# Reading a binder interface on a stress-protein surface

The binder studied here covers a surface made from several parts of its target, a putative universal stress protein from an unclassified Halodesulfovibrio. The middle is an exposed strand, whose backbone can pair with a strand of the binder. Around it lie mostly apolar side chains from a nearby loop, from a helix and from both ends of the target chain. The binder is a 65-residue miniprotein that lays one strand and one helix across this surface.

Target sequence: MKPQKILVPIDGSIPSKNAAKYAASLASQNGAKVILLHVYGPISQLLSGKGLQLVKEELSGHAEKLLQEYKVLLEDCGASVTTISRAGGTGNVILNVADEIGCDLIVMGSRGHSAIEGAIMGSVAIKVLHGAKCPVLVTRQLREYYPDQACFV

Starting binder sequence: MKEFMEIDYEKYTAFLRIEDDDGDDFIEAYMPFNREEKYSESVIEKFKEMAKIALNFADLIKKRR

Modelled complex:
């Protein structure tokens, strides 16, 4: 298997950064694309008007900043890197985007940023595994090797 | 380094885990297959290809400079 489109959900955590580095290294070897995805929200359906707009702008702005940080992190890897941000439930959004772009590999960190949601991160992975039509690679790397370098070659 | 492999024909998932000796860092690979592929040579070949990717990632995380 030689993946050509690799979807990488990210949340700013060390495991997510390591997963993105590994995906970029693999993509560089195969001339593949890395598509970074950040999912924010969901946003309460009880919010409306100005309050809803302010929350959406804050979350969207954070997503853009985070994705740019990862693009900089990966810029010297020799892989094509693009970004997507979406609102919604994390597992469902990952699956919908995977179908939309036709990715052939999903690379995820095993746990996200939230220690409070440690068991819930398992439920995101479970949801992705139940619906994914392509292989899913889940990594756990607790230490960031080469914190100022993007790629493992 | 420890390796664990399983094909779950009831859940239609092939699974590989590669972990360091104390289990702190790991890579897990999951490959879904469909009902038509159950017990087929195709599932085994897809699993072997996935395993190669997982082993390559494991080697990459062990390298030092």
């Amino acid at each position: 298997m030689k993946p050509q489109k690799i979807l990488v959900p990210i949340d700013g955590s060390i495991p997510s950064k390591n997963a993105a580095k590994y995906a970029a290294s693999l993509a560089s070897q195969n001339g593949a694309k890395v598509i970074l995805l950040h999912v924010y929200g969901p946003i309460s359906q009880l919010l409306s008007g100005k309050g809803l707009q302010l929350v959406k702008e804050e979350l969207s702005g954070h997503a853009e900043k985070l994705l740019q940080e990862y693009k900089v992190l990966l810029e010297d890897c020799g892989a094509s890197v693009t970004t997507i941000s979406r609102a919604g439930g994390t597992g469902n959004v990952i699956l919908n985007v995977a179908d939309e772009i036709g990715c052939d590999l999903i690379v995820m960190g095993s746990r996200g940023h939230s220690a409070i949601e440690g068991a819930i991160m398992g439920s995101v992975a479970i949801k992705v595994l139940h619906g994914a039509k392509c292989p899913v690679l889940v990594t756990r790397q607790l230490r960031e090797y080469y914190p100022d370098q993007a790629c493992f070659v | 380094m420890k390796e664990f492999m399983e094909i779950d024909y009831e859940k239609y998932t092939a699974f590989l885990r590669i972990e360091d000796d104390d289990g702190d860092d790991f890579i897990e690979a999951y490959m879904p297959f469909n009902r038509e592929e159950k017990y087929s040579e195709s599932v085994i070949e897809k699993f072997k290809e996935m395993a190669k990717i997982a082993l390559n990632f494991a080697d990459l995380i062990k390298k030092r400079r």

In the starting design, the binder's F26, E28 and Y30 pair through their backbones with the target's R140, V138 and V136. Binder P32 continues the strand and rests against the target's K133 and C134. On the binder's helix, M50 meets the target's P135, I53 meets L26, F57 meets Y22 and L60 meets F152, while E49 hydrogen-bonds to the backbone of M1.

Whether a candidate binds better or worse is a computed prediction, drawn from modelled complexes of the two proteins and not from any measurement. Each candidate is made from the running best, the most favorable design so far, which at first is the starting design. A candidate replaces it only if it is predicted to be better.

## The binder's strand beside L129 and V136

What happens to predicted binding when the edit is Y to S at position 30, in the middle of the binder's strand?

Prediction: the edit is harmless but no gain, scoring level with the running best, which stays as it was. Y30 lies against the target's L129 and pairs through its backbone with V136. S30 keeps both contacts, and its side chain adds a hydrogen bond to the backbone of L129. That bond may offset the loss of the large aromatic ring.

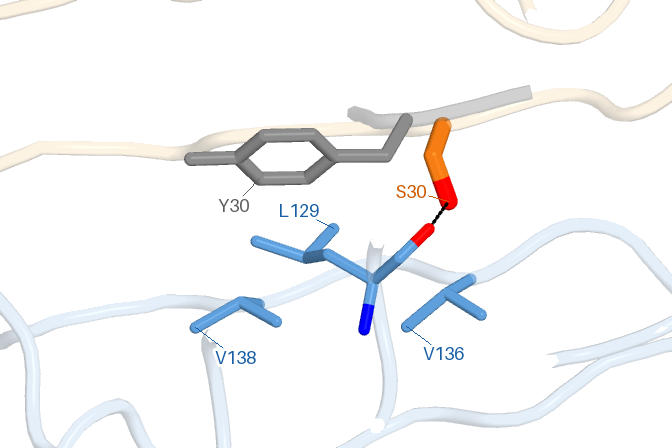
Close-up of Y to S at position 30, with target residues L129, V136 and V138; the old side chain is gray, the new one orange and the target blue. Only one of the repeated predictions is pictured each time, with dashes for its possible hydrogen bonds; a bond that most other predictions lack is treated as absent in the text.

What if the same tyrosine becomes acidic instead, Y to E at position 30?

Prediction: predicted affinity is lower, and the running best is kept. The model finds no reliable placement for this candidate, so its new contacts cannot be read. A likely reason is charge: glutamate would bring a negative group to a spot where tyrosine rests against the apolar L129. Serine is polar too, but it is small and uncharged.

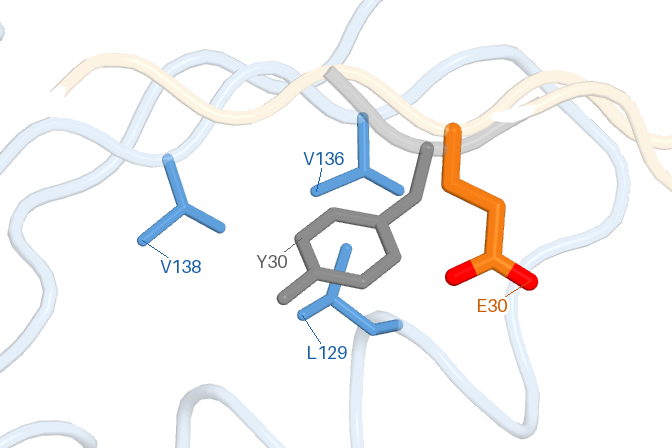
Close-up of Y to E at position 30, with target residues L129, V136 and V138.

## Loop, strand and helix around the central strand

Three edits now come together: D to L at position 24, in the loop before the strand; E to K at position 28, in the strand; and M to F at position 50, on the helix. How does the set fare?

Prediction: the candidate ranks higher and becomes the running best. L24 gives up a backbone hydrogen bond to the target's R140 and lies against R143. K28 keeps its backbone pairing with V138 and gains contact with M121. F50 still meets P135 and now reaches M1 and L105 as well. Elsewhere, the binder's D20 and D22 form salt bridges with R143, though the binder's R65 now sits near that same positive charge. The larger apolar surface of phenylalanine probably suits its neighbors, but the three edits were not tested apart, so none can claim the gain.

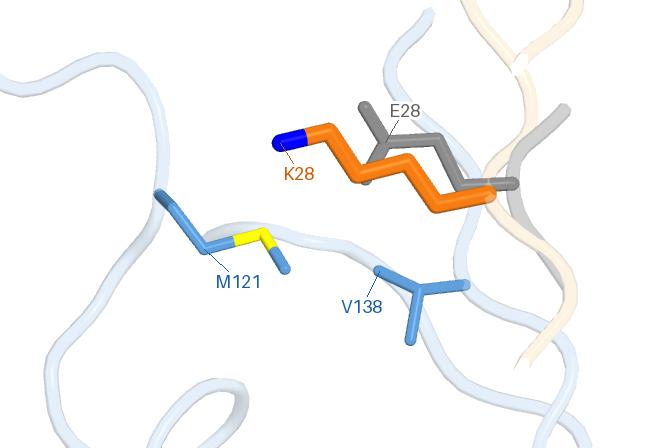
Close-up of E to K at position 28, with target residues M121 and V138.

Next to K28 in the strand is a small residue. What does A to G at position 29 do?

Prediction: predicted binding is stronger, and this candidate is the new running best. A29 only grazes the target's V136, and G29 makes similarly light contact with V136 and L137. Other contacts shift: E49 bonds to the backbone of M1, F50 reaches L137 but leaves L105, and I53 meets L26, while I27 loses L137 and R65 loses its packing against R143. This mixed exchange does not clearly explain the gain.

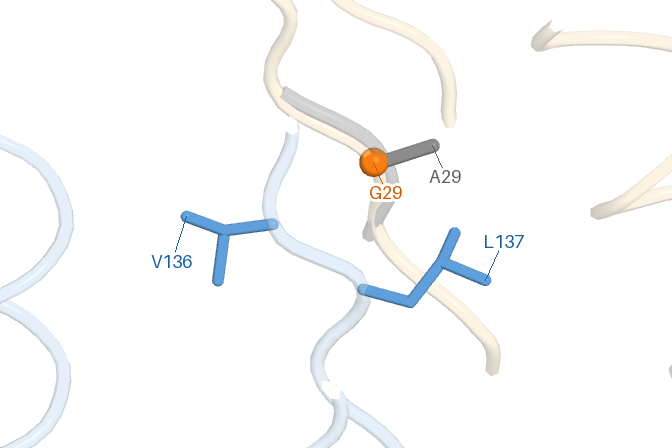
Close-up of A to G at position 29, with target residues V136 and L137.

## The binder's tail near R143 and Y145

The binder ends in an arginine close to the target's R143. Does it help to remove that charge, with R to M at position 65?

Prediction: the change makes no real difference, and the running best stands. R65 lies against the target's Y145 with its positive charge near that of R143. M65 ends the clash of like charges but touches both residues only lightly. Relief in one place may be cancelled by weaker contact in the other.

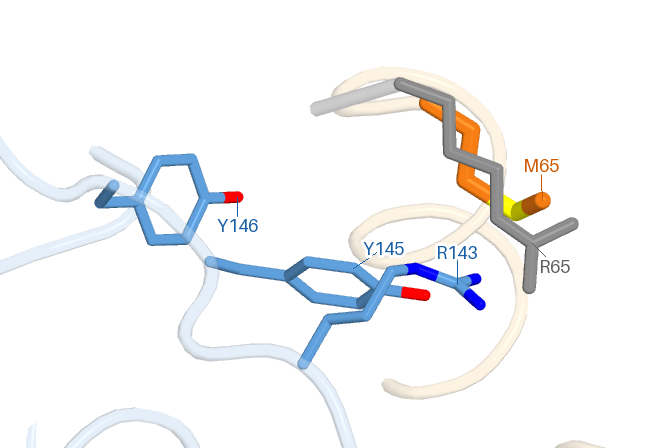
Close-up of R to M at position 65, with target residues R143, Y145 and Y146.

Would an opposite charge do more there, with R to D at position 65?

Prediction: again the candidate scores level, and the running best is unchanged. Aspartate could in principle attract R143, but the model shows no contact between them, only a light touch on Y145. Two contacts also disappear elsewhere, I53 with L26 and R64 with Y146. The shorter side chain may simply not reach far enough to use its charge.

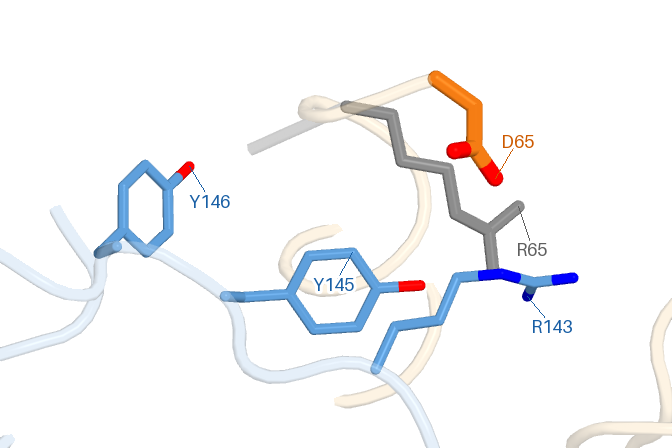
Close-up of R to D at position 65, with target residues R143, Y145 and Y146.

## The start of the strand, by R140

F26 is a large aromatic residue at the beginning of the paired strand. What does F to S at position 26 cost?

Prediction: nothing notable, as the candidate ranks alongside the running best without replacing it. F26 lies against the target's S110 and R140 and pairs with R140 through its backbone. S26 loses the side-chain packing but keeps the pairing. L24 also gains a backbone pairing with L142, and L60 touches the target's S25. The preserved backbone bond may matter more here than the ring.

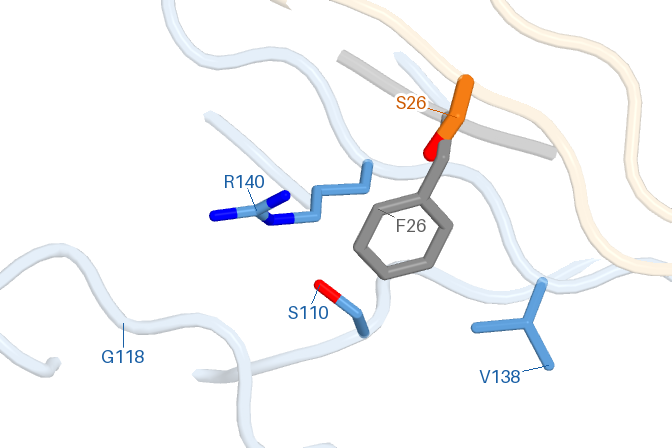
Close-up of F to S at position 26, with target residues S110, G118, V138 and R140.

Now three edits at the edges arrive at once: G to Q at position 23, in the loop; K to Y at position 62, near the end of the helix; and R to V at position 65, in the tail. What is the result?

Prediction: the set is strongly harmful, far below the running best, which is retained. Beforehand, G23 only skims R140, K62 has no steady partner on the target, and R65 lies against Y145 near R143. No dependable placement is found for the edited binder, so the contacts offer no explanation. Nor can the loss be assigned to one edit.

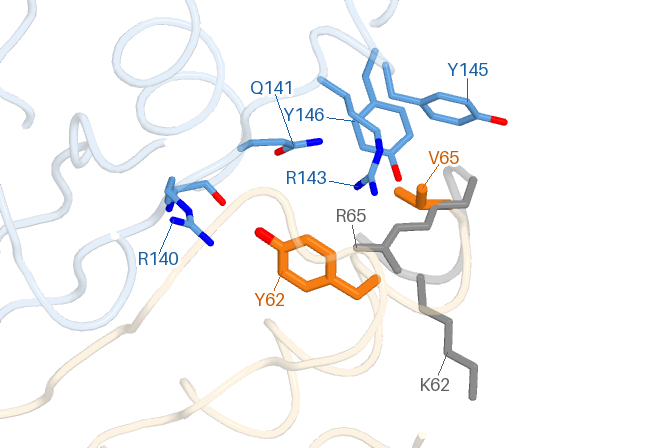
Close-up of R to V at position 65 and K to Y at position 62, laid onto the earlier design's pose, with target residues R140, Q141, R143, Y145 and Y146.

Another set spans the loop, strand and helix: L to I at position 24, G to W at position 29 and L to I at position 60. Does it fare differently?

Prediction: no, predicted affinity is far lower, and the running best remains. L24 makes a backbone hydrogen bond to the target's R140, G29 sits lightly by V136 and L137, and L60 rests against F152. The new placement is too uncertain to read. Tryptophan is much larger than glycine and might crowd the strand, whereas the leucine-to-isoleucine edits are mild, but the set does not isolate a cause.

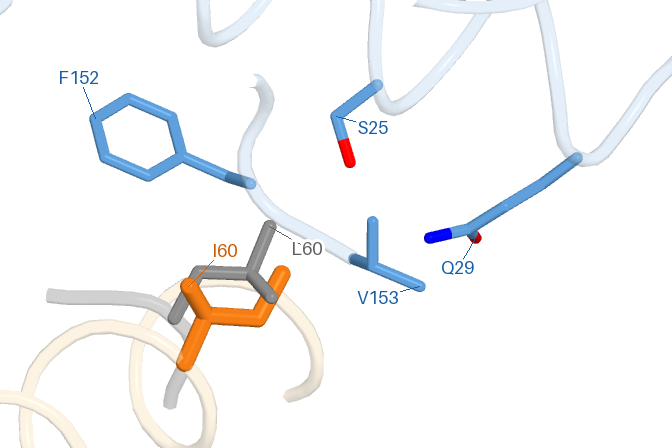
Close-up of L to I at position 60, with target residues S25, Q29, F152 and V153.

## The binder's helix over M1, L26 and F152

I53 sits midway along the helix, facing the target. What follows from I to S at position 53?

Prediction: this single edit is severely harmful, and the running best holds. I53 lies among the target's M1, P3 and L26, all apolar. The model gives no trustworthy pose for S53. Serine is smaller and polar, so it probably cannot replace the apolar contact that isoleucine supplies.

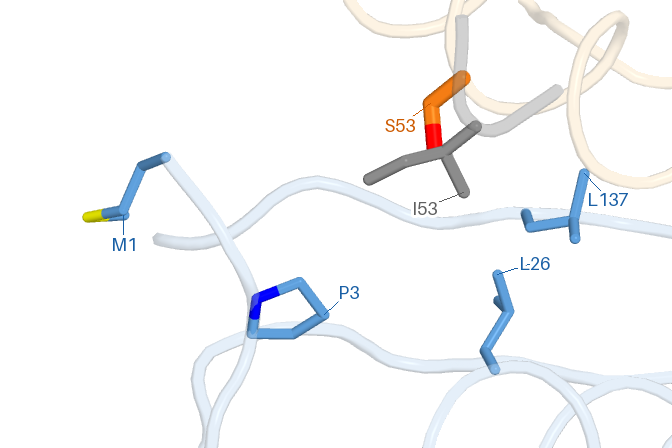
Close-up of I to S at position 53, with target residues M1, P3, L26 and L137.

One turn earlier, F50 is aromatic. Can it carry a hydroxyl group, with F to Y at position 50?

Prediction: predicted binding is far weaker, so the phenylalanine stays in the running best. F50 touches the target's M1, P135 and L137. The placement of Y50 is unclear, but tyrosine differs from phenylalanine only by its polar hydroxyl, which is probably unwelcome among these apolar neighbors.

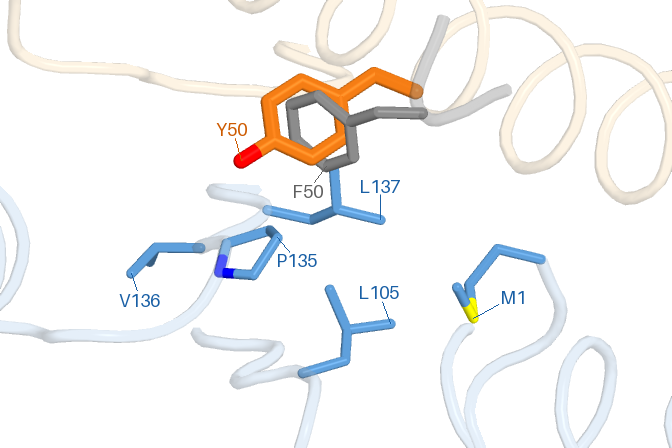
Close-up of F to Y at position 50, with target residues M1, L105, P135, V136 and L137.

Farther along the helix, how much of L60 is needed? The edit is L to A at position 60.

Prediction: trimming it is harmless, and with no gain to carry forward the running best is the same. L60 rests against the target's F152, and so does A60. Alanine is smaller but still apolar, which may be enough at this point.

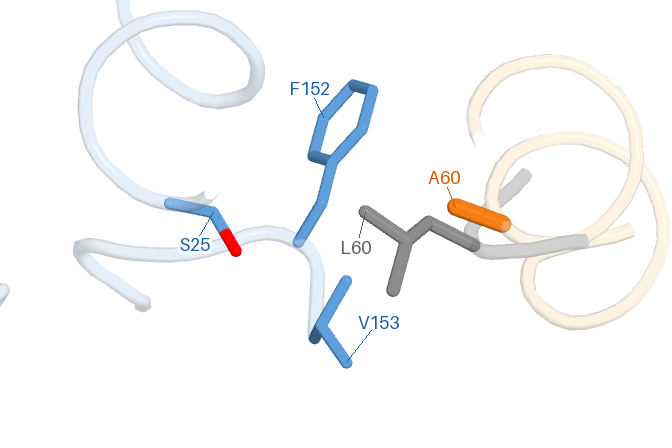
Close-up of L to A at position 60, with target residues S25, F152 and V153.

Could a new polar contact help on the same helix, with N to H at position 56?

Prediction: the candidate comes out even with the running best and is not adopted. N56 has only slight contact with the target's Q29, while H56 hydrogen-bonds to it. One added polar contact seems to bring little here.

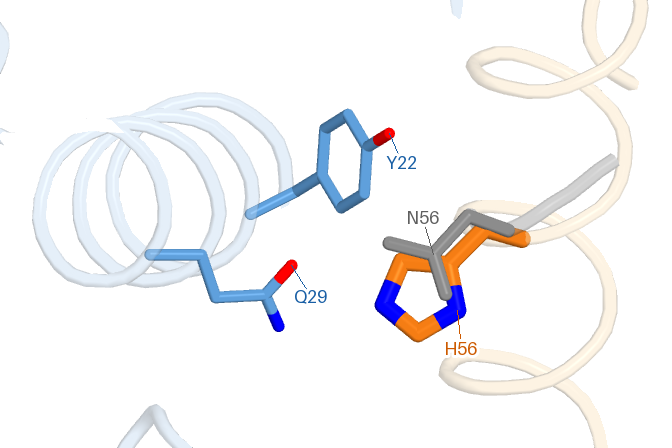
Close-up of N to H at position 56, with target residues Y22 and Q29.

## The strand again, from L129 to P135

The running best now carries L24, K28, G29 and F50. In that setting, what does Y to S at position 30 do?

Prediction: this time the edit is helpful, and the candidate becomes the running best. Y30 touches the target's M121 and L129 and pairs with V136. S30 drops M121 but keeps L129 and the pairing, and its side chain bonds to the backbone of L129. F15 now meets H130 and P32 meets P135, while E49 loses its packing against M1 and I53 its contact with L26. The same edit made no difference in the starting design, so its value seems to depend on its surroundings; the contacts do not show which neighbor matters.

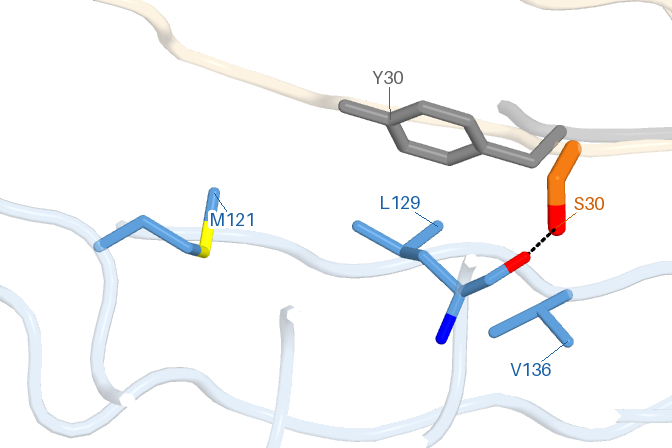
Close-up of Y to S at position 30, with target residues M121, L129 and V136.

Two residues on, P32 closes the strand's contact with the target. What does P to S at position 32 do?

Prediction: the candidate scores far below the running best, which is kept. P32 lies against the target's K133, C134 and P135. S32 replaces all of that with a hydrogen bond to the backbone of K133, although F26 gains I120 and E49 regains M1. The lost apolar surface probably outweighs the new polar bond.

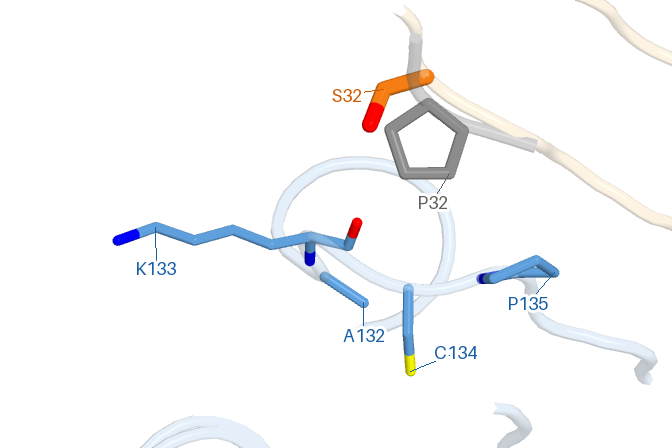
Close-up of P to S at position 32, with target residues A132, K133, C134 and P135.

## The tail and the wider interface

With S30 in place, does an acidic tail behave differently? The edit is R to E at position 65.

Prediction: it is harmless, neither above nor below the running best, which is left alone. R65 now has only a faint contact with Y145, and E65 has no steady contact at all. Since so little is lost, a level result is unsurprising.

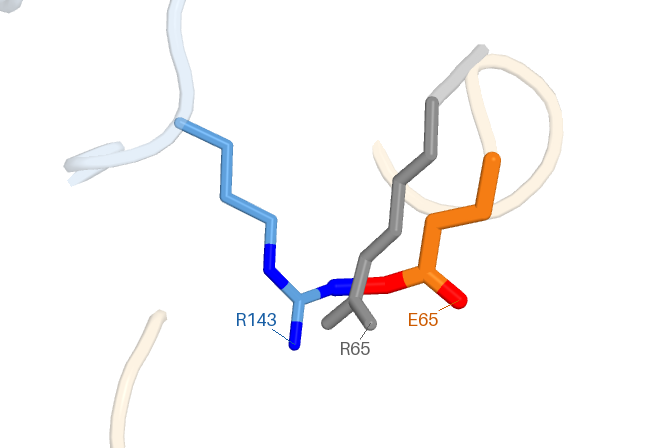
Close-up of R to E at position 65, with target residue R143.

Finally, three edits are joined: G to F at position 29, in the strand; F to T at position 57, on the helix; and R to Y at position 64, in the tail. Where does this candidate land?

Prediction: it ranks far lower, and the running best is unchanged. F29 gains contact with the target's P135, V136 and L137. T57 keeps Y22 but loses T139 and F152, and Y64 trades Y145 for Q149 and F152. I27 gains L137 while F50 loses it. Threonine's smaller, more polar side chain may contribute to the loss, but the edits are not separated.

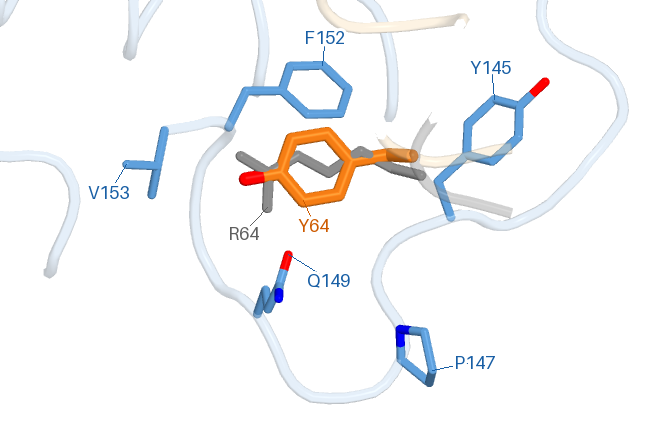
Close-up of R to Y at position 64, with target residues Y145, P147, Q149, F152 and V153.

## What this target wants from a binder

The overall best is the running best that gained S30. It differs from the starting design by L24, K28, G29, S30 and F50, and its predicted binding is far stronger than the start's.

Final binder sequence: MKEFMEIDYEKYTAFLRIEDDDGLDFIKGSMPFNREEKYSESVIEKFKEFAKIALNFADLIKKRR

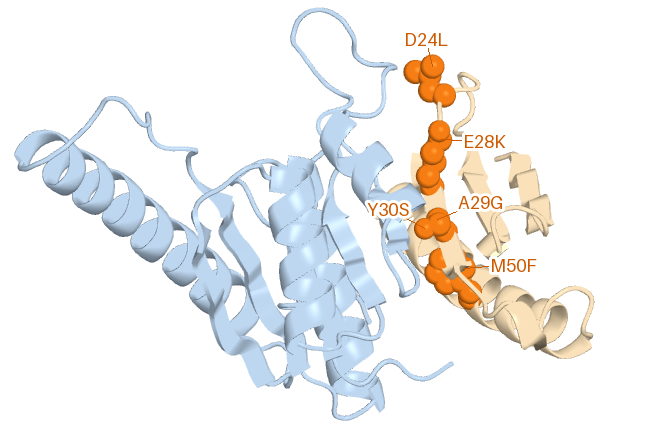
The whole final complex, with the target pale blue, the binder pale orange and the side chains that differ from the start as orange spheres.

The predictions favor a strand that pairs through its backbone with the target's V136, V138 and R140, here from binder positions 30, 28 and 26. At position 30 a small, uncharged polar residue does well: serine is level in one setting and better in another, while glutamate is worse. At position 29 glycine is preferred to alanine. Larger aromatics appear there only in sets that rank far lower, so avoiding them is sensible but unproven.

The clearest demands are apolar. Position 50 favors phenylalanine near M1, P135 and L137, and a hydroxyl there is predicted to cost a great deal. Position 53 needs an apolar side chain such as isoleucine, and position 32 favors proline against K133, C134 and P135; serine is strongly disfavored at both. F57, against Y22, T139 and F152, is best kept, though its replacement was tried only alongside other edits. L24 and K28 arrived with F50, so their own shares remain unknown.

Other positions are more forgiving. Position 60 accepts alanine, position 26 accepts serine and position 56 accepts histidine, all without a predicted gain. At position 65, methionine, aspartate and glutamate all match arginine, so that tail position offers little to work with. The predictions therefore favor protecting the apolar helix contacts and P32 first, keeping the strand's pairing intact, and not expecting a single new polar bond to make up for lost apolar surface.